# Design review: a nanobody against an actinomycete DUF4440 protein

The target was a DUF4440 domain-containing protein from Actinomycetes, and the sequence used may represent a single domain of it. All structures here were predicted, and every effect on binding was judged by computation from the modelled interface, not measured.

Target sequence: MTAREEVVRHHRVIERWLSGEPGQEFAEFERAHADAFTLTGPDGRTLEREQVMRQVRDLRGAAPGLRIEIRDVRVVAESGPLLVAAYQEWQEGGARRSTVVFRRAGEELRWLHLQETWLNPPA

Starting nanobody: QVQLVESGGGLVQAGDSLRLSCAASGRTFSISHMAWFRQAPGKEREFVAAIDWSSGRQYYADSVRGRFTISKDNAKNTVNLRMNSLKSEDTAIYYCAAARGPKGVYVLFPENYDYWGQGTQVTVSS

A model of the two together, with the target as the first chain:
Amino acid sequence: MTAREEVVRHHRVIERWLSGEPGQEFAEFERAHADAFTLTGPDGRTLEREQVMRQVRDLRGAAPGLRIEIRDVRVVAESGPLLVAAYQEWQEGGARRSTVVFRRAGEELRWLHLQETWLNPPA
Amino acid sequence: QVQLVESGGGLVQAGDSLRLSCAASGRTFSISHMAWFRQAPGKEREFVAAIDWSSGRQYYADSVRGRFTISKDNAKNTVNLRMNSLKSEDTAIYYCAAARGPKGVYVLFPENYDYWGQGTQVTVSS
């Protein structure tokens, strides 16, 4: 699994869950994240894995018609079990630049830490 | 600055309805969307509903869809939450929030909101 493949795969899962597509399971979203997963958003606040899972679980179907486009995935560094990638997340109403730290787990990449900032905030 | 004031909370019975209102004042022309979040004792703040200010597009958490309706009144710079078929699980402090920032999926997450009210208590007895 390449970093590009995992970034795209994970955002398709998010897109399907939030848009309410039938058959998308929350467990697929949940197990992508390492046990120690943390998320730091554009406001500088950091959420723990459990907080993110609780937040997202109740959001099934909350954004009908949501489309997410991933752009410019680049591997920044690799060392042992860790891989660092950067990418852009584009959708109607905004875009973010993201840096992710993955931990390798067999052939899979688990999301260990995600940090995001606004790329093009709306006027 | 934008100031938000919630009203309409109270004690009700399961199955009852309530209407919450949130009045926005100050530099309200910059607001892109408004939302309701709630926080029960011992739990984290969670998304309830949001509305895109320009388009009127509505967003709902799964747990409230079909029971709650968010609406806006542009003339009064208010957002309302009509809550029907209330359950004990809906007991929480309800917070109004507003943001100038990005829309779409970003309306669902509290870190994207710039302004917050002080909250109004809703208690649903069984």

The site on the target combined helical residues (L18, Q51, R54 to V56, D58), a loop running from L59 to L66, and a strand surface including E89, Q91, R96 and W118. The nanobody's CDR3 reached the helices and strands, while CDR2 and the framework met the loop and the helix before it. Numbering is sequential along each chain and follows no antibody scheme. Every substitution was made in the nanobody and compared with the current lead, initially the starting design.

## Trial 1

F109->V, in CDR3, ranked far lower than the starting design. The phenylalanine had rested against target Q55, V56 and L59, where the helix gives way to the loop. With valine, the complex could not be modelled with confidence, so its contacts are unknown. A short, branched side chain probably could not cover the surface that the ring had covered.

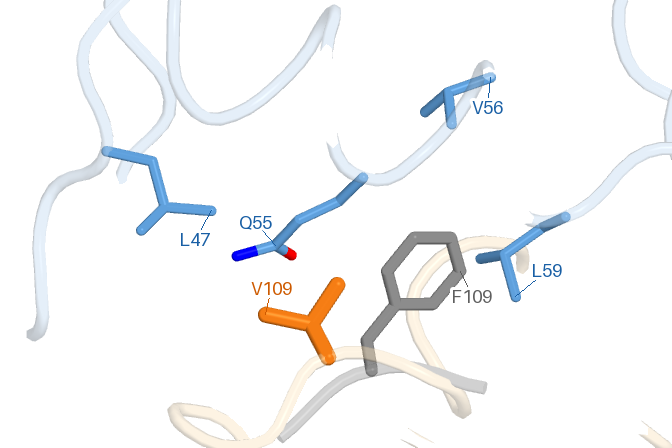
F109->V near target Q55, V56 and L59, with the old side chain in gray, the new one in orange and target residues in blue. In every panel, a dashed line is a polar contact in that particular model; the discussion ignores those that don't recur across predictions.

## Trial 2

R57->K, in CDR2, ranked higher and became the current lead. Arginine had formed a hydrogen bond to the backbone of target P64, whereas lysine only grazed that residue in this model. The positive charge was kept on a slimmer side chain, but the contacts did not explain the gain.

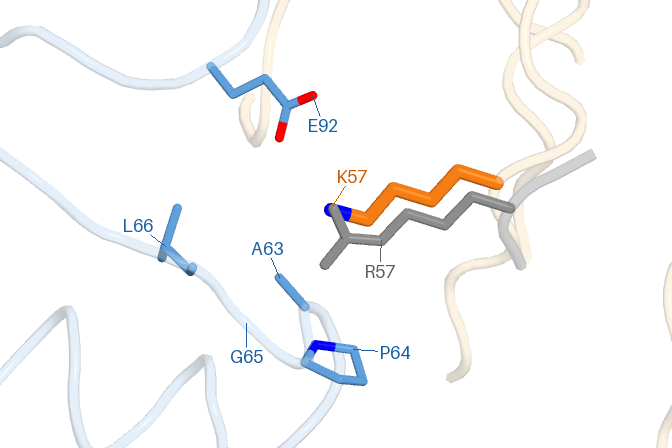
R57->K beside target A63, P64, G65 and L66.

## Trial 3

The CDR3 pair Y106->E and N112->Q ranked lower than the current lead and was dropped. Tyrosine had hydrogen-bonded to target E89 while lying against R96 and W118. Glutamate stayed against R96 and W118 and formed a salt bridge with R96, but lost the bond to E89. At 112, glutamine touched target W118 instead of making asparagine's hydrogen bond to R96. Nanobody E111 also picked up a contact with target R45.

The new salt bridge was not enough, though the loss could not be assigned to either substitution alone.

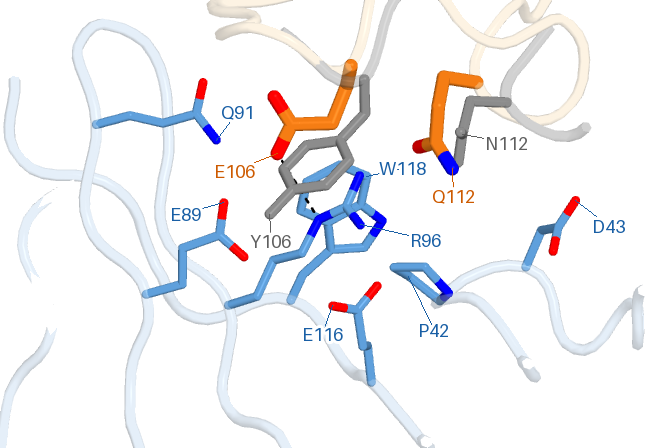
Y106->E and N112->Q with target E89, R96 and W118.

## Trial 4

Combining Y59->F in CDR2 with Y106->R in CDR3 gave a lower-ranking design, and neither was kept. Phenylalanine met target A63 just as tyrosine had. Arginine at 106 stayed against target R96 and W118 and formed salt bridges with E89 and E116, but it also brought its positive charge close to that of R96.

With both charges present on this strand surface, a charged side chain may meet repulsion along with attraction. The accompanying change at 59 left the cause uncertain.

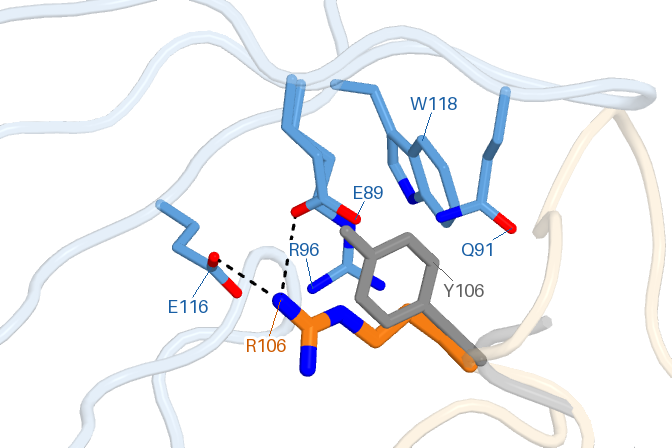
Y106->R among target E89, R96, E116 and W118.

## Trial 5

S54->R in CDR2, together with V105->A in CDR3, ranked higher, and both joined K57 in the current lead. Neither serine nor arginine at 54 made a lasting contact with the target. Alanine at 105 gave up valine's packing against target Q91, yet kept the contact with L66 and the hydrogen bond from its own backbone to Q91. Next door, nanobody Y106 gained packing against target E89.

A smaller residue at 105 may have let the loop settle onto the strands, but neither substitution was tested alone.

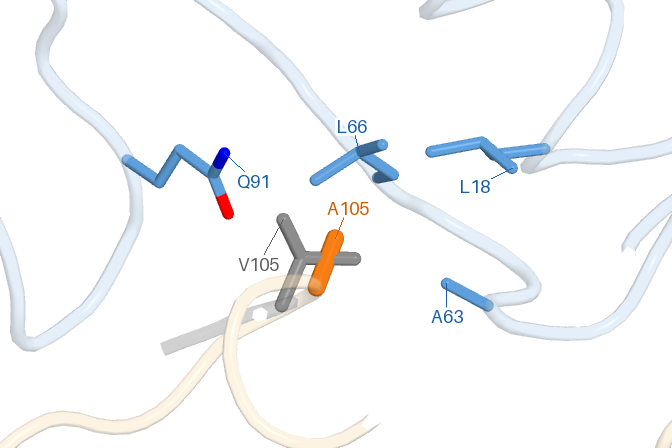
V105->A with target L18, A63, L66 and Q91.

## Trial 6

With L108->M in CDR3, the design ranked lower, so leucine stayed. Leucine had occupied a hydrophobic patch formed by target L18, L59 and A62. Methionine kept L59 and A62 but lost L18. Nanobody A105 also lost its contact with target L66, and Y106 its contact with W118.

Both side chains are nonpolar, so shape was the likely difference: branched leucine may have filled the patch and steadied its neighbours better than flexible methionine.

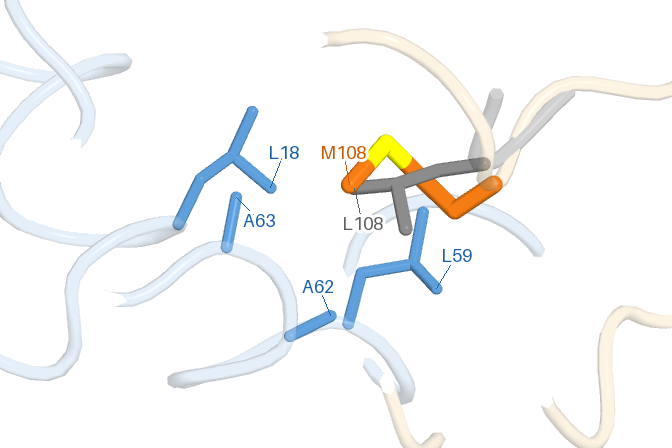
L108->M against target L18, L59 and A62.

## Trial 7

Y106->N ranked below the current lead and was not retained. The CDR3 tyrosine had spread across target E89, Q91, G94, R96 and W118. Asparagine still reached R96 and W118 and added a hydrogen bond to R96, but no longer covered E89, Q91 or G94. This single substitution suggested that broad coverage of the strands mattered more here than a new polar bond.

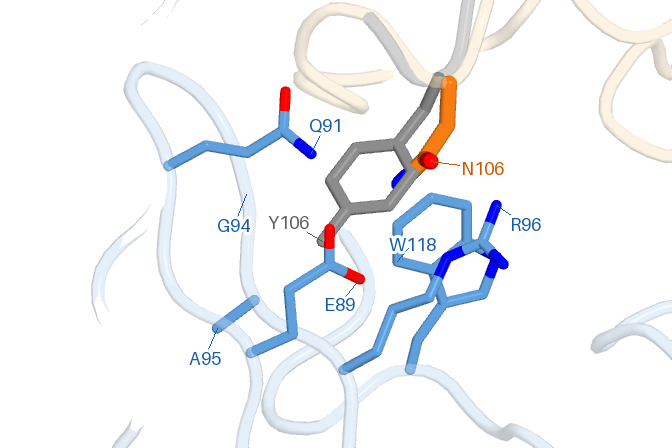
Y106->N over target E89, Q91, G94, R96 and W118.

## Trial 8

A lower ranking followed K57->R in CDR2 combined with P110->R in CDR3, leaving the current lead unchanged. In the lead's model, K57 now hydrogen-bonded to the backbone of target P64, and arginine did the same. Proline at 110 had only brushed target Q55, while its replacement put a positive charge near target R45.

That repulsion, or the loss of proline's rigidity, could have hurt. The design also undid the favorable substitution of trial 2, so position 110 could not be singled out.

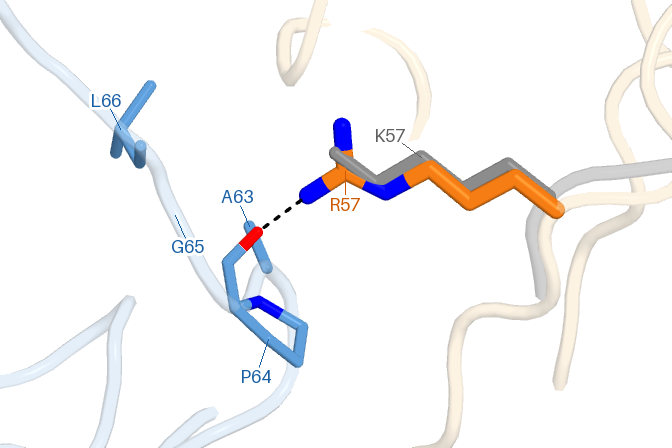
K57->R next to target A63, P64, G65 and L66.

## Trial 9

N112->L, in CDR3, ranked far lower and was discarded. Asparagine had touched target W118 and hydrogen-bonded to R96. Leucine, similar in size but nonpolar, kept the W118 contact and could not make the bond. Glutamine had lost the same bond in trial 3, which suggested that the position needed a polar group at just the right reach.

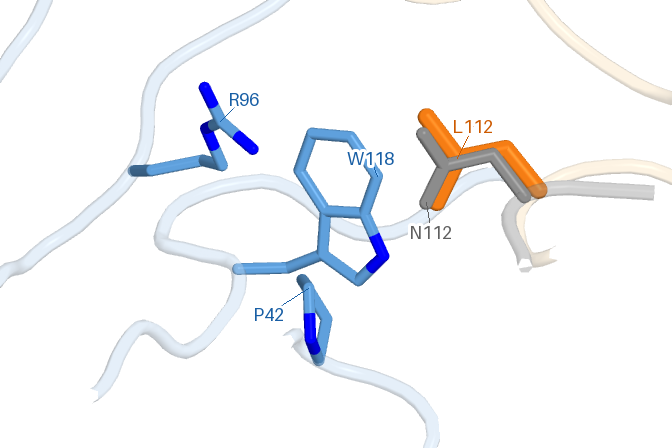
N112->L beside target P42, R96 and W118.

## Trial 10

The CDR3 substitution G104->L sent the design far lower in the ranking, and glycine was retained. Glycine had made only glancing contact with target Q91 and E92, and the leucine variant yielded no reliable placement on the target. A bulky side chain may have crowded the target, or the loop may have needed a backbone conformation that glycine adopts most easily.

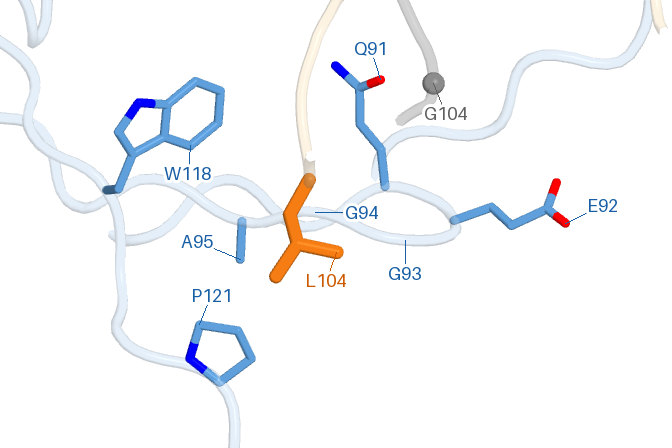
G104->L, laid onto the earlier design's pose, near target Q91, E92, G93 and G94.

## Trial 11

Y59->I in CDR2 and E111->D in CDR3 together ranked lower and were set aside. Isoleucine contacted target A62 where tyrosine had contacted A63. Aspartate, like the glutamate before it, lay against target D43. It gained a salt bridge with R96 but held its negative charge close to that of D43.

Along the target loop, nanobody K57 lost its hydrogen bond to the P64 backbone, R65 lost its bond to the G61 backbone, and D62 no longer lay against R60. Either this loosening or the charge repulsion could have contributed.

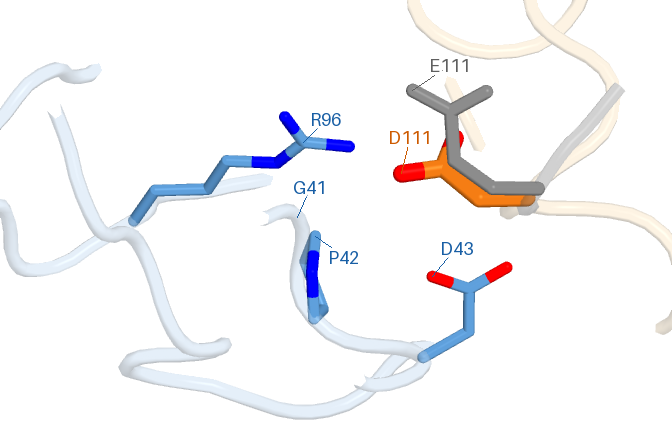
E111->D with target P42, D43 and R96.

## Trial 12

Y106->W, in CDR3, ranked higher and was carried forward into the current lead. Tryptophan preserved tyrosine's contacts with target E89, Q91, G94, R96 and W118 and extended to A95. Nanobody F109 gained contact with target Q55, while N112 lost its contact with W118.

The larger ring system probably suited this surface because it could lie over the small G94 and A95 as well as the longer side chains, without adding a charge. That reading also fitted the lower rankings of designs with glutamate, arginine or asparagine here.

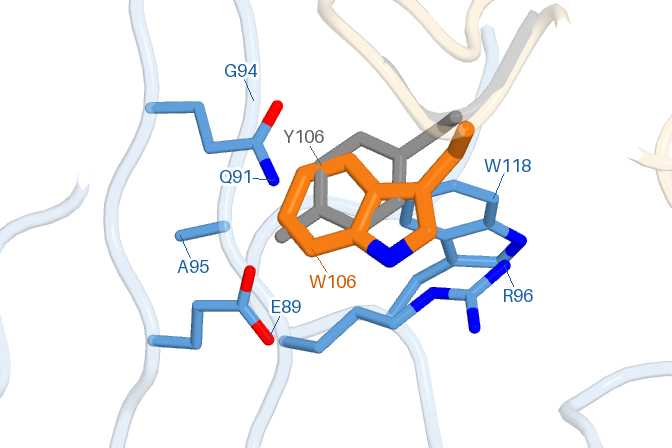
Y106->W across target E89, Q91, G94, A95, R96 and W118.

## Trial 13

E111->N, in CDR3, ranked about level with the current lead and was not adopted. In that lead, glutamate only skimmed target D43, L47 and Q55, while asparagine sat more firmly against D43. Removing a negative charge near an aspartate brought no clear benefit, suggesting that this position contributed little.

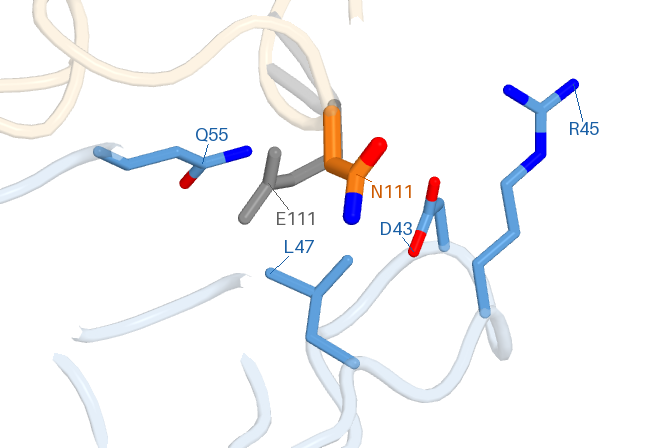
E111->N near target D43, R45, L47 and Q55.

## Trial 14

F109->L ranked far lower, and the CDR3 phenylalanine stayed. Its ring had covered target Q55, V56 and L59, whereas leucine scarcely reached Q55 and L59. Nanobody W106 changed partners too, gaining contact with target L18 and a hydrogen bond to E89 but losing Q91, G94 and A95.

Taken with valine in trial 1, this implied that hydrophobicity alone was insufficient. The ring's size and flat shape may both fill this spot and help position the rest of CDR3.

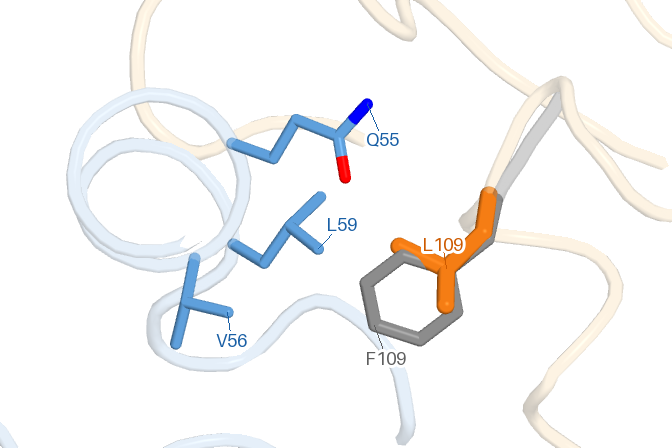
F109->L facing target Q55, V56 and L59.

## Trial 15

On its own, Y59->F in CDR2 ranked lower and was not kept. Both rings lay against target A63, though nanobody D62 lost its contact with target R60. No hydrogen bond from the tyrosine hydroxyl to the target had been seen, so the direct contacts did not explain the preference. The result did suggest that this substitution could have contributed to the loss in trial 4.

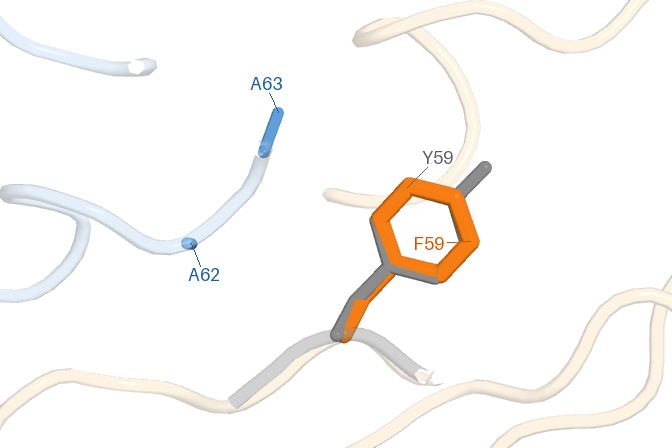
Y59->F beside target A62 and A63.

## The final design

The best design was the one from trial 12, carrying S54->R, R57->K, V105->A and Y106->W. It ranked far higher than the starting nanobody, and its interface was predicted with confidence.

Final nanobody: QVQLVESGGGLVQAGDSLRLSCAASGRTFSISHMAWFRQAPGKEREFVAAIDWRSGKQYYADSVRGRFTISKDNAKNTVNLRMNSLKSEDTAIYYCAAARGPKGAWVLFPENYDYWGQGTQVTVSS

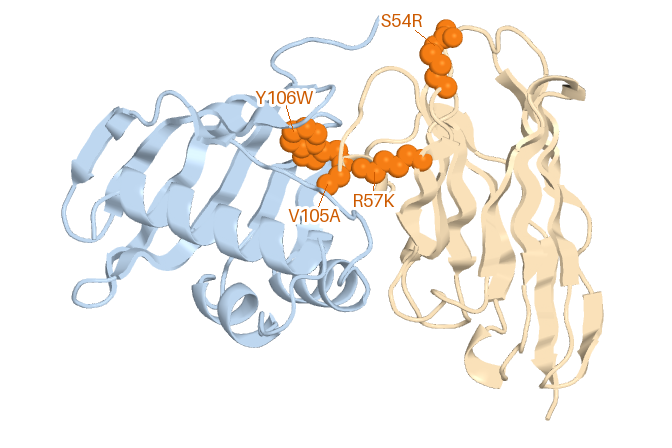
The whole final complex, with the target in pale blue, the nanobody in pale orange and the side chains that differ from the start as orange spheres.

## What this target wants from a binder

The predictions favored an interface carried by CDR3. They preferred a broad aromatic at 106, with tryptophan ahead of tyrosine, over the target strands around Q91, R96 and W118. They also favored phenylalanine at 109 against target Q55, V56 and L59, leucine at 108 against L18, L59 and A62, and asparagine at 112 bonding to R96. Glycine was preferred at 104. Alanine worked at 105, although it was tested only alongside R54.

In CDR2, the models favored lysine at 57 by target P64 and tyrosine at 59 by A63. Framework residues completed the modelled interface but were never varied: E44 met target Q51 and R54, F47 met L59, and D62, S63 and R65 engaged the stretch from D58 to G61.

The predictions argued most strongly against smaller aliphatic residues at 109, bulk at 104 and a nonpolar residue at 112. Designs that gained salt bridges through 106 or 111 also ranked lower, though each carried a second substitution. Overall, close-fitting side chains and the preserved hydrogen bond to target R96 served predicted binding better than added charge pairs.